Substitutions in an antibody against the glucose-specific EIIB domain

The target is the EIIB type-1 domain of the PTS system glucose-specific EIICB component from Salmonella typhimurium: SEMAPALVAAFGGKENITNLDACITRLRVSVADVAKVDQAGLKKLGAAGVVVAGSGVQAIFGTKSDNLKTEMDEYIRNS

The starting antibody Fv, with its heavy chain (HC) and light chain (LC) each numbered sequentially, is: VH: QVQLVQSGAEVKKPGASVKVSCKASGYTFTDYFINWMRQAPGQGLEWMGWILPKIDLTTYADKFQGRVTFTLDTSISTAYMELSRLRSDDTAVYYCARDLIPLTFEGFAYWGQGTLVTVSS VL: DVVMTQSPLSLPVTLGQPASISCRSSQSLLEFNGNDYLHWYLQKPGQSPQLLIYLASNRASGVPDRFSGSGSGTDFTLKISRVEAEDVGVYYCMQSEDELATFGQGTKLEIK

Co-folded model of the target and the binder:
Amino acid sequence: SEMAPALVAAFGGKENITNLDACITRLRVSVADVAKVDQAGLKKLGAAGVVVAGSGVQAIFGTKSDNLKTEMDEYIRNS
Amino acid sequence: QVQLVQSGAEVKKPGASVKVSCKASGYTFTDYFINWMRQAPGQGLEWMGWILPKIDLTTYADKFQGRVTFTLDTSISTAYMELSRLRSDDTAVYYCARDLIPLTFEGFAYWGQGTLVTVSS
Amino acid sequence: DVVMTQSPLSLPVTLGQPASISCRSSQSLLEFNGNDYLHWYLQKPGQSPQLLIYLASNRASGVPDRFSGSGSGTDFTLKISRVEAEDVGVYYCMQSEDELATFGQGTKLEIK
């Protein structure tokens, strides 16, 4: 979907993402630099909440999280 | 102060349903998972699932899928667990519990007092 | 399904002596973020469970420092450096990987 590029950008770009995973309610993303993460952008993209701890950033997208992870993985691999 | 107060004990016949309430106070109700557990007499804890009010999403443990339903009344900060088609081996104390940290699933810090449900013919 | 195995299931201990409870998971509970999604609870006789340790090694508020958690991946340990009478009850480990939860069988700690 068109969301994958926007999500990757909101996490600070593909070079900022050091790990990308998902669980039932959220994306679980590790980043190199938390300051590059656009938390407001994640909420505009539909995240119900954003949780930051250390280098970990979790964005709550509900049940679509696994599909978003897959699309982001594909986008990152092809860009 | 965070409190979870559950409804009183229930006696039910096999085949009936039970609905246990869990009234929350002392915190922002929508920011935390509410988990449901049960414990049969003399047995261990068993997780039944959770509801996350912020996104109105539920997950049920496989064993209970199809028999349990979690619902909310956010206007009174109350969660409900309904278990249907009761059997004698559903006799247990049922607990609600809240996670430690907002929007995280990292340990259940506050527990209700428990509700005994007895299923007997 | 993740299987959680505790040992021992029964643990008689002399007051003032150390106690150790093992919890093993059928799959790793370590996430890439560095956290092990493993938690410990105590259920004292006649009471609701209470959280002791979260994310393998963090003591919950109000928990005495004689309780400590350790381990990573699939093998975890709860230690009590000096058992007190108030420590009697059943100890449960619980995994919370992928926002699903599984309890261990419980370890009943008794004073002998």

All structures and binding outcomes described here are computer predictions, not measurements.

Q: The first trial puts tyrosine in place of HC Phe33, a CDR-H1 residue that rests against target Thr25. What does the added hydroxyl do?

A: It is predicted to destabilize the complex. Tyrosine hydrogen-bonds to target Thr25 and Arg26, but LC Phe32 and LC Leu100 lose packing contacts. The new bonds may not repay the cost of burying a polar group. The starting sequence remains the working design.

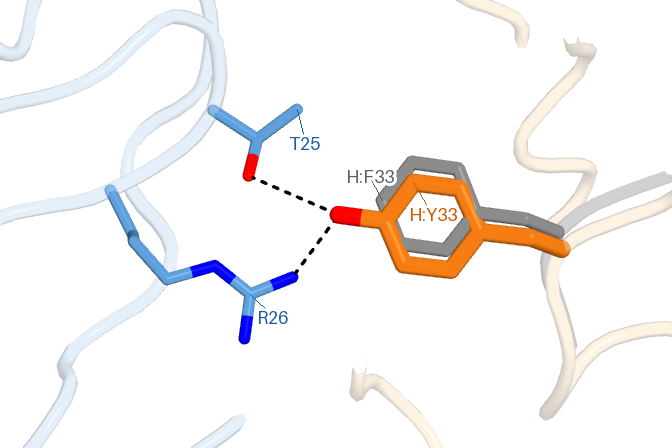
Tyrosine (orange) in place of HC Phe33 (gray), with target Thr25 and Arg26 (blue). In every panel, a dashed line is a polar contact in that particular model; the description keeps to bonds found in a majority of the models.

Q: In CDR-L1, LC Phe32 lies against target Asn19 and Ser30. How does alanine fare in its place?

A: It comes out slightly behind in the prediction and is dropped. Alanine still reaches target Asn19 but not Ser30, suggesting that the ring supplies some useful packing.

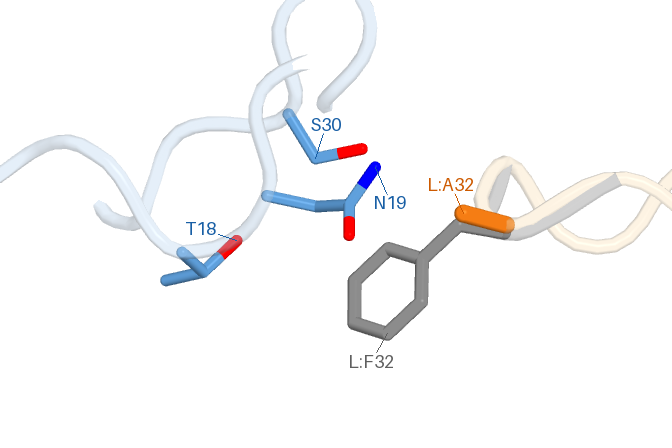
Alanine in place of LC Phe32, with target Thr18, Asn19 and Ser30.

Q: HC Lys54 in CDR-H2 grazes target Ala48. LC Glu99 in CDR-L3 touches target Cys23, hydrogen-bonds to the Ile24–Thr25 loop and forms a salt bridge with Arg26. What follows from phenylalanine in place of HC Lys54 and serine in place of LC Glu99?

A: The pair is predicted to be strongly deleterious and is discarded. The antibody cannot be placed reliably on the target. Serine lacks glutamate's reach and charge, a plausible cause, though the trial does not separate the substitutions.

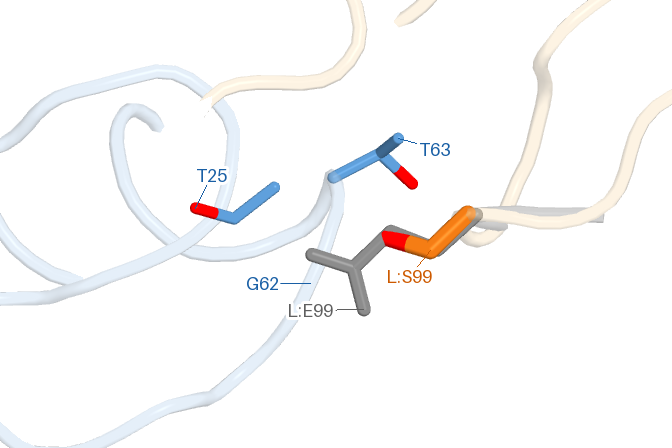
Serine in place of LC Glu99, with the old binder overlaid on the new pose and target Thr25, Gly62 and Thr63 drawn.

Q: LC Asp98, also in CDR-L3, brushes target Cys23 and Ile24. What happens with leucine in its place?

A: The substitution is predicted to be neutral, and aspartate stays. Leucine makes the same faint contacts, so it probably buries too little surface to matter.

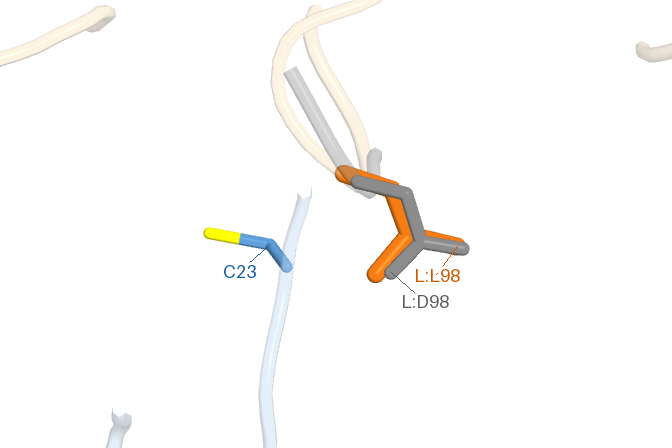
Leucine in place of LC Asp98, with target Cys23.

Q: LC Glu31 in CDR-L1 forms a salt bridge with target Arg28 but sits near the like charge of target Asp21. What is the effect of phenylalanine in its place?

A: The prediction is about level, so the working design stands. The ring lies against target Arg28 and Gln58. New packing and relief from repulsion may roughly offset the lost salt bridge.

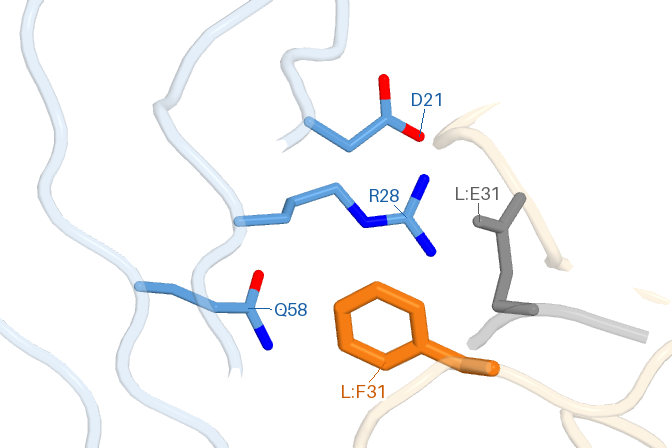
Phenylalanine in place of LC Glu31, with target Asp21, Arg28 and Gln58.

Q: HC Leu57 in CDR-H2 contacts target Thr63. How does valine do in its place?

A: It is predicted to be neutral and is not adopted. Valine keeps that contact, so a shorter nonpolar side chain seems sufficient.

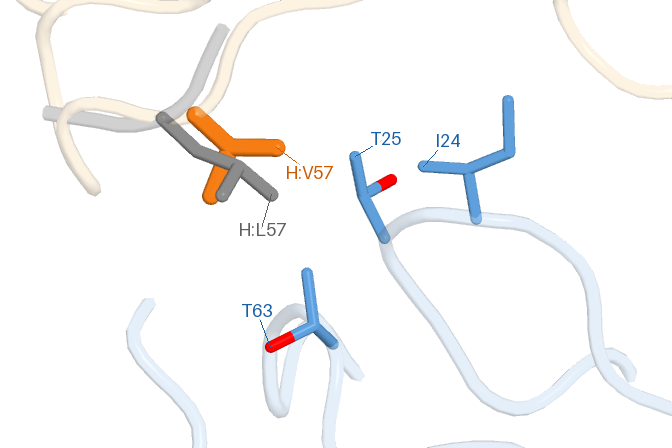
Valine in place of HC Leu57, with target Ile24, Thr25 and Thr63.

Q: LC Asn33 in CDR-L1 only just reaches target Ser30. What does aspartate do in its place?

A: It comes out slightly ahead in the prediction and enters the working design. Aspartate has no consistent target contact, but neighbouring LC Phe32 moves from target Asn19 onto Arg28 and Val29 and gains a backbone hydrogen bond with Ser30. The benefit may be indirect, arising from how the loop sits.

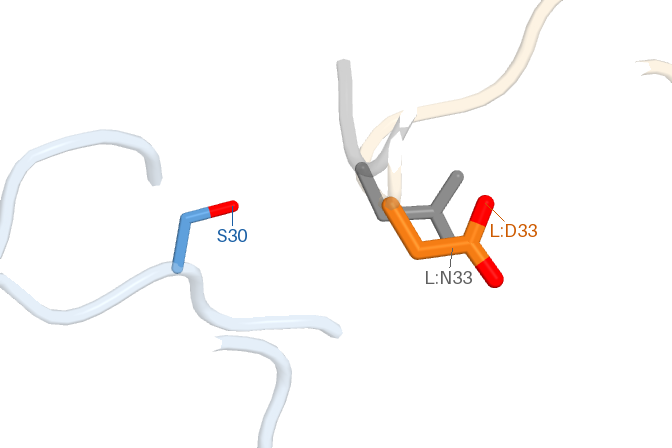
Aspartate in place of LC Asn33, with target Ser30.

Q: HC Lys54 now rests on target Ala48, while LC Asp98 skims target Ile24 and Arg28. What comes of isoleucine in place of HC Lys54 together with asparagine in place of LC Asp98?

A: Together they are predicted to be neutral, and neither is kept. The isoleucine only grazes target Ala48, while the asparagine hydrogen-bonds to target Arg28. A loss and a gain may be cancelling.

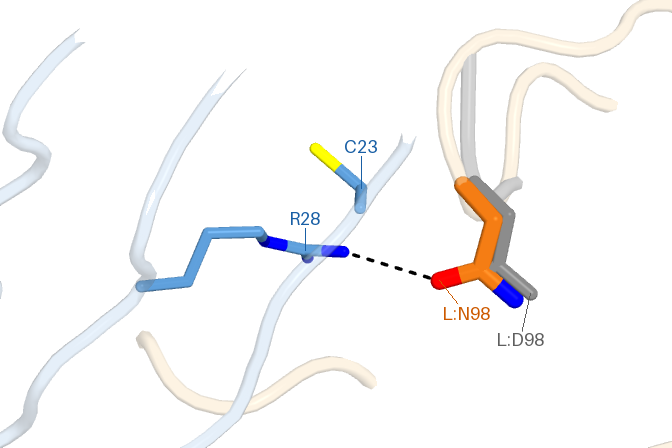
Asparagine in place of LC Asp98, with target Cys23 and Arg28.

Q: HC Ile55 in CDR-H2 sits against target Thr25 and Ile60, and LC Glu99 bonds to target Thr25 and Arg26. What if both are shortened, with valine in place of HC Ile55 and aspartate in place of LC Glu99?

A: This is predicted to destabilize the complex greatly, and the working design is unchanged. Valine makes only glancing contacts. Aspartate pairs with target Arg26 and Arg28 and still bonds to the Thr25 side chain, but loses its backbone. Reach probably matters at one or both positions.

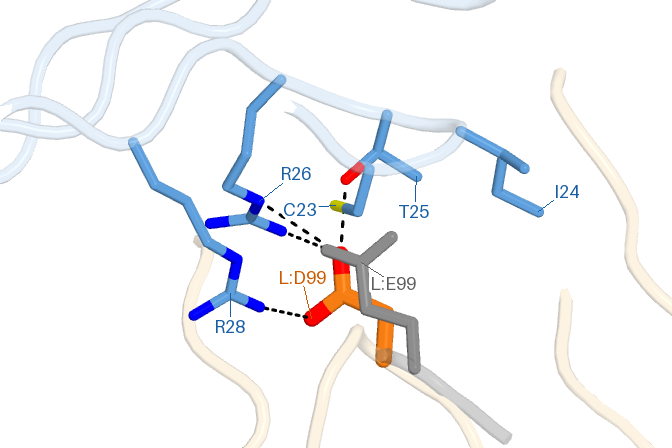
Aspartate in place of LC Glu99, with target Cys23, Ile24, Thr25, Arg26 and Arg28.

Q: What does isoleucine in place of HC Lys54, which contacts target Ala48, do alone?

A: It is predicted to be deleterious and is set aside. Isoleucine still meets target Ala48, but HC Phe33 leaves target Thr25 and LC Phe32 leaves target Arg28 and Val29. The cost may lie in a shift of the wider interface.

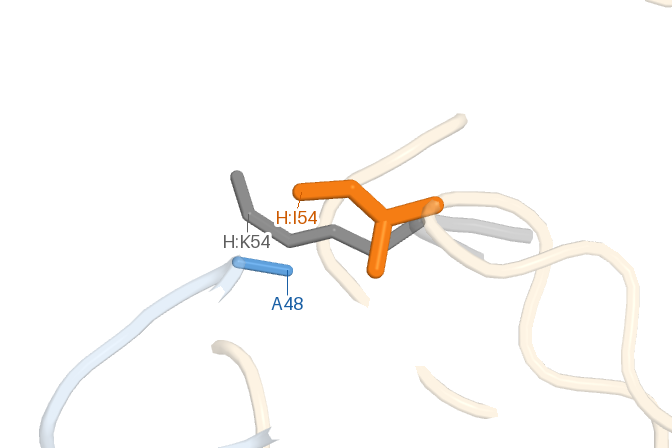
Isoleucine in place of HC Lys54, with target Ala48.

Q: This trial combines isoleucine in place of HC Lys54, beside target Ala48, with leucine in place of LC Glu31, the salt-bridge partner of target Arg28. How does the pair fare?

A: It is predicted to stabilize the complex, and both substitutions join the working design. Isoleucine stays on target Ala48, leucine only brushes target Arg28, and LC Glu99 regains a hydrogen bond to the backbone of target Ile24. Since isoleucine alone comes out behind, the gain points to leucine, at least in this pairing. Its own faint contact does not explain why, but the salt bridge appears dispensable.

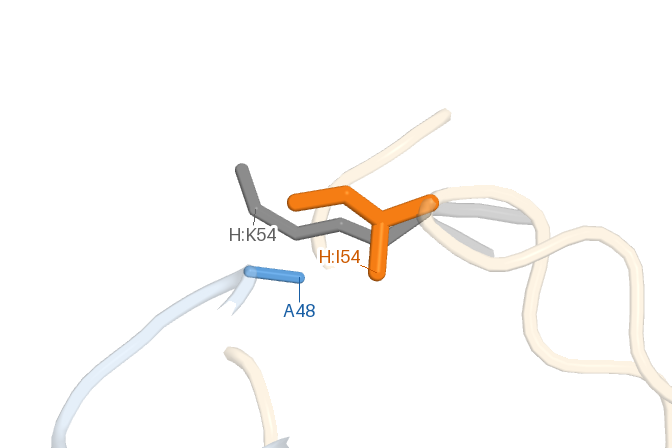
Isoleucine in place of HC Lys54, with target Ala48.

Q: HC Thr59 in CDR-H2 lightly touches target Ile24. HC Leu103 in CDR-H3 contacts target Ile60 and makes a backbone hydrogen bond with target Arg26. What about isoleucine in place of HC Thr59 and tryptophan in place of HC Leu103?

A: The pair comes out far behind in the prediction and is dropped. Isoleucine settles against target Ile24, and tryptophan adds target Gly49 and Val51. However, HC Ile55 loses target Thr25 and Ile60, and LC Phe32 loses its backbone bond. Extra bulk at either site may displace more valuable contacts.

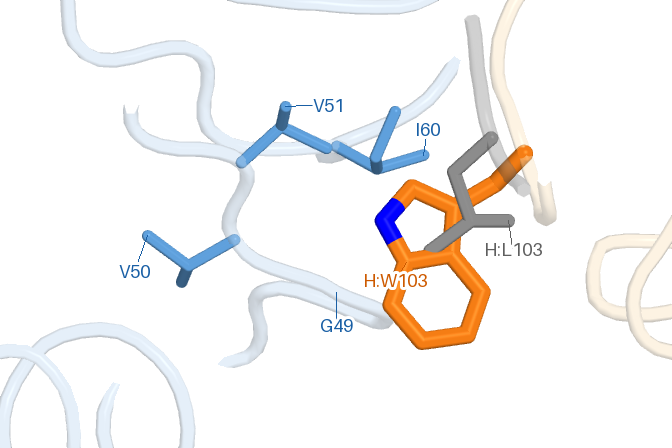
Tryptophan in place of HC Leu103, with target Gly49, Val50, Val51 and Ile60.

Q: HC Ile54 meets target Ala48, and HC Ile55 meets target Thr25 and Ile60. What results from methionine in place of HC Ile54 and tyrosine in place of HC Ile55?

A: Severe destabilization is predicted, and both isoleucines stay. No dependable arrangement of the complex emerges. Tyrosine may be too large for the space, although methionine could also contribute.

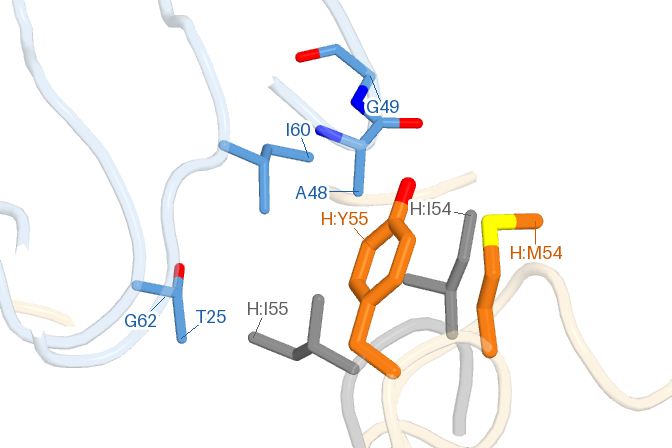
Methionine in place of HC Ile54 and tyrosine in place of HC Ile55, with target Thr25, Ala48 and Ile60.

Q: HC Leu52 in CDR-H2 lies against target Thr25. How does glutamate do in its place?

A: It is predicted to be strongly deleterious and is rejected. The modelled placement is too uncertain to read contacts from. A likely reason is the cost of stripping water from a charge among the nonpolar side chains surrounding target Thr25.

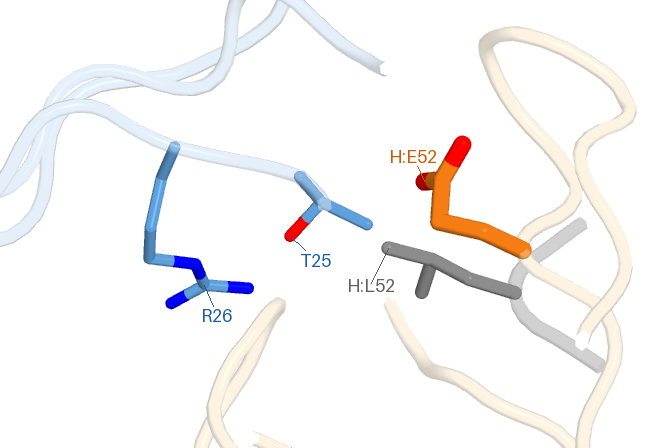
Glutamate in place of HC Leu52, with target Thr25 and Arg26.

Q: LC Asp33 now skims target Ala53 and Gly56. What happens with the original asparagine in its place?

A: The reversal comes out behind in the prediction, so aspartate remains. Asparagine also makes only faint contacts, and LC Phe32 loses its backbone hydrogen bond with target Ser30. This again suggests that aspartate positions the loop better than asparagine does.

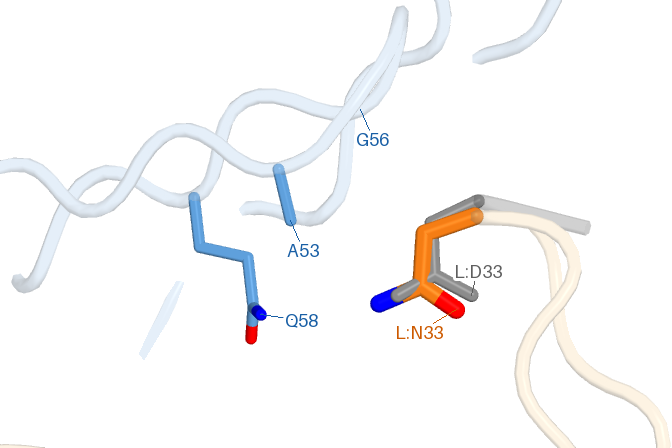
Asparagine in place of LC Asp33, with target Ala53, Gly56 and Gln58.

Q: Neither HC Ile101 in CDR-H3 nor LC Asp36 in CDR-L1 consistently touches the target. What is the effect of glycine in place of HC Ile101 and asparagine in place of LC Asp36?

A: The pair is predicted to be slightly beneficial and is carried into the working design. Neither new residue has a lasting target contact, but HC Phe33 returns to target Thr25 and HC Leu103 reaches target Gly49. The loops may settle more closely, though neither substitution can be credited alone.

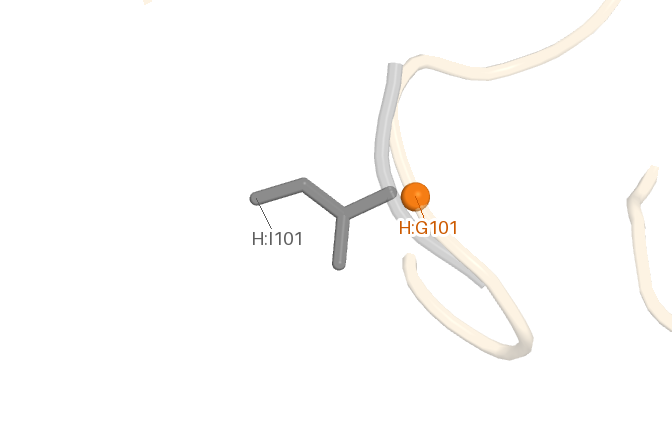
Glycine in place of HC Ile101, with no target residue near enough to draw.

Q: HC Thr58 in CDR-H2 makes no regular target contact, and LC Asp33 grazes target Ala53 and Gly56. What follows from lysine in place of HC Thr58 and glycine in place of LC Asp33?

A: The prediction hardly moves, and neither is adopted. Neither new residue engages the target steadily. LC Phe32 loses its bond with target Ser30 but gains target Val57, and HC Leu52 meets target Thr25, so new packing may compensate.

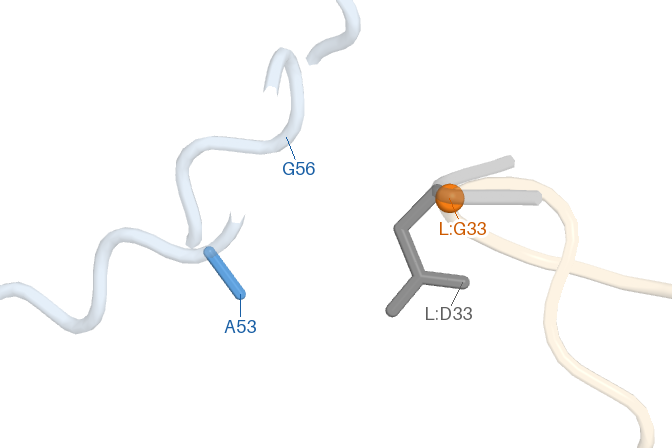
Glycine in place of LC Asp33, with target Ala53 and Gly56.

Q: HC Leu57 rests on target Thr63, while LC Asp98 brushes target Cys23, Ile24 and Arg28. How do aspartate in place of HC Leu57 and asparagine in place of LC Asp98 fare?

A: They are predicted to destabilize the complex sharply and are discarded. Both make only marginal contacts, and LC Phe32 slides from target Arg28 and Val29 back toward Asn19. The charge at HC position 57 is the likelier cause, since valine there and asparagine at LC position 98 both appear in neutral trials, but it is not tested alone.

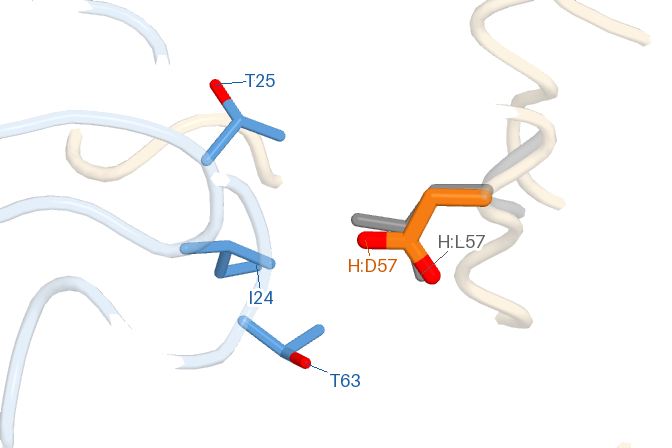
Aspartate in place of HC Leu57, with target Ile24, Thr25 and Thr63.

The best design overall comes out far ahead of the start in the prediction, with a confidently modelled interface. It has isoleucine in place of HC Lys54, glycine in place of HC Ile101, leucine in place of LC Glu31, aspartate in place of LC Asn33 and asparagine in place of LC Asp36.

Its sequence is: VH: QVQLVQSGAEVKKPGASVKVSCKASGYTFTDYFINWMRQAPGQGLEWMGWILPIIDLTTYADKFQGRVTFTLDTSISTAYMELSRLRSDDTAVYYCARDLGPLTFEGFAYWGQGTLVTVSS VL: DVVMTQSPLSLPVTLGQPASISCRSSQSLLLFDGNNYLHWYLQKPGQSPQLLIYLASNRASGVPDRFSGSGSGTDFTLKISRVEAEDVGVYYCMQSEDELATFGQGTKLEIK

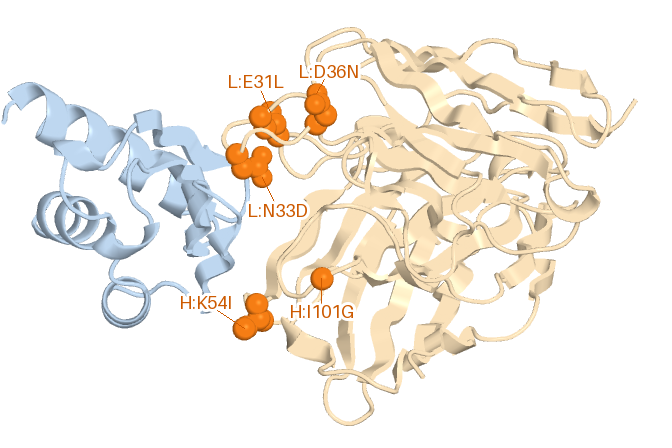
The whole final complex, with the target pale blue, the binder pale orange and side chains that differ from the start as orange spheres.

The predictions favor a glutamate at LC position 99, long enough to bond to the backbone of target Ile24 and Thr25 while pairing with Arg26. Around that target loop they favor nonpolar side chains: HC Phe33, Trp50, Leu52 and Ile55, and LC Leu100. Medium-sized aliphatic residues suit the adjoining surface, with HC Ile55 and Leu103 on target Ile60 and leucine or valine at HC position 57 on target Thr63.

On the target's strands, the favored arrangement has the LC Phe32 ring against target Arg28, Val29, Gly56 and Gln58, with a backbone bond to Ser30. Beside it, aspartate is preferred to asparagine at LC position 33, and leucine to glutamate at LC position 31 when HC Ile54 is present.

The predictions argue against a hydroxyl on HC Phe33 and an acid at HC position 52. With less certainty, because the substitutions come in pairs, they also disfavor an acid at HC position 57, shortening LC Glu99, resizing HC Ile55 and adding bulk at HC positions 59 and 103. Overall, they favor preserving the central contacts and adjusting the residues around them.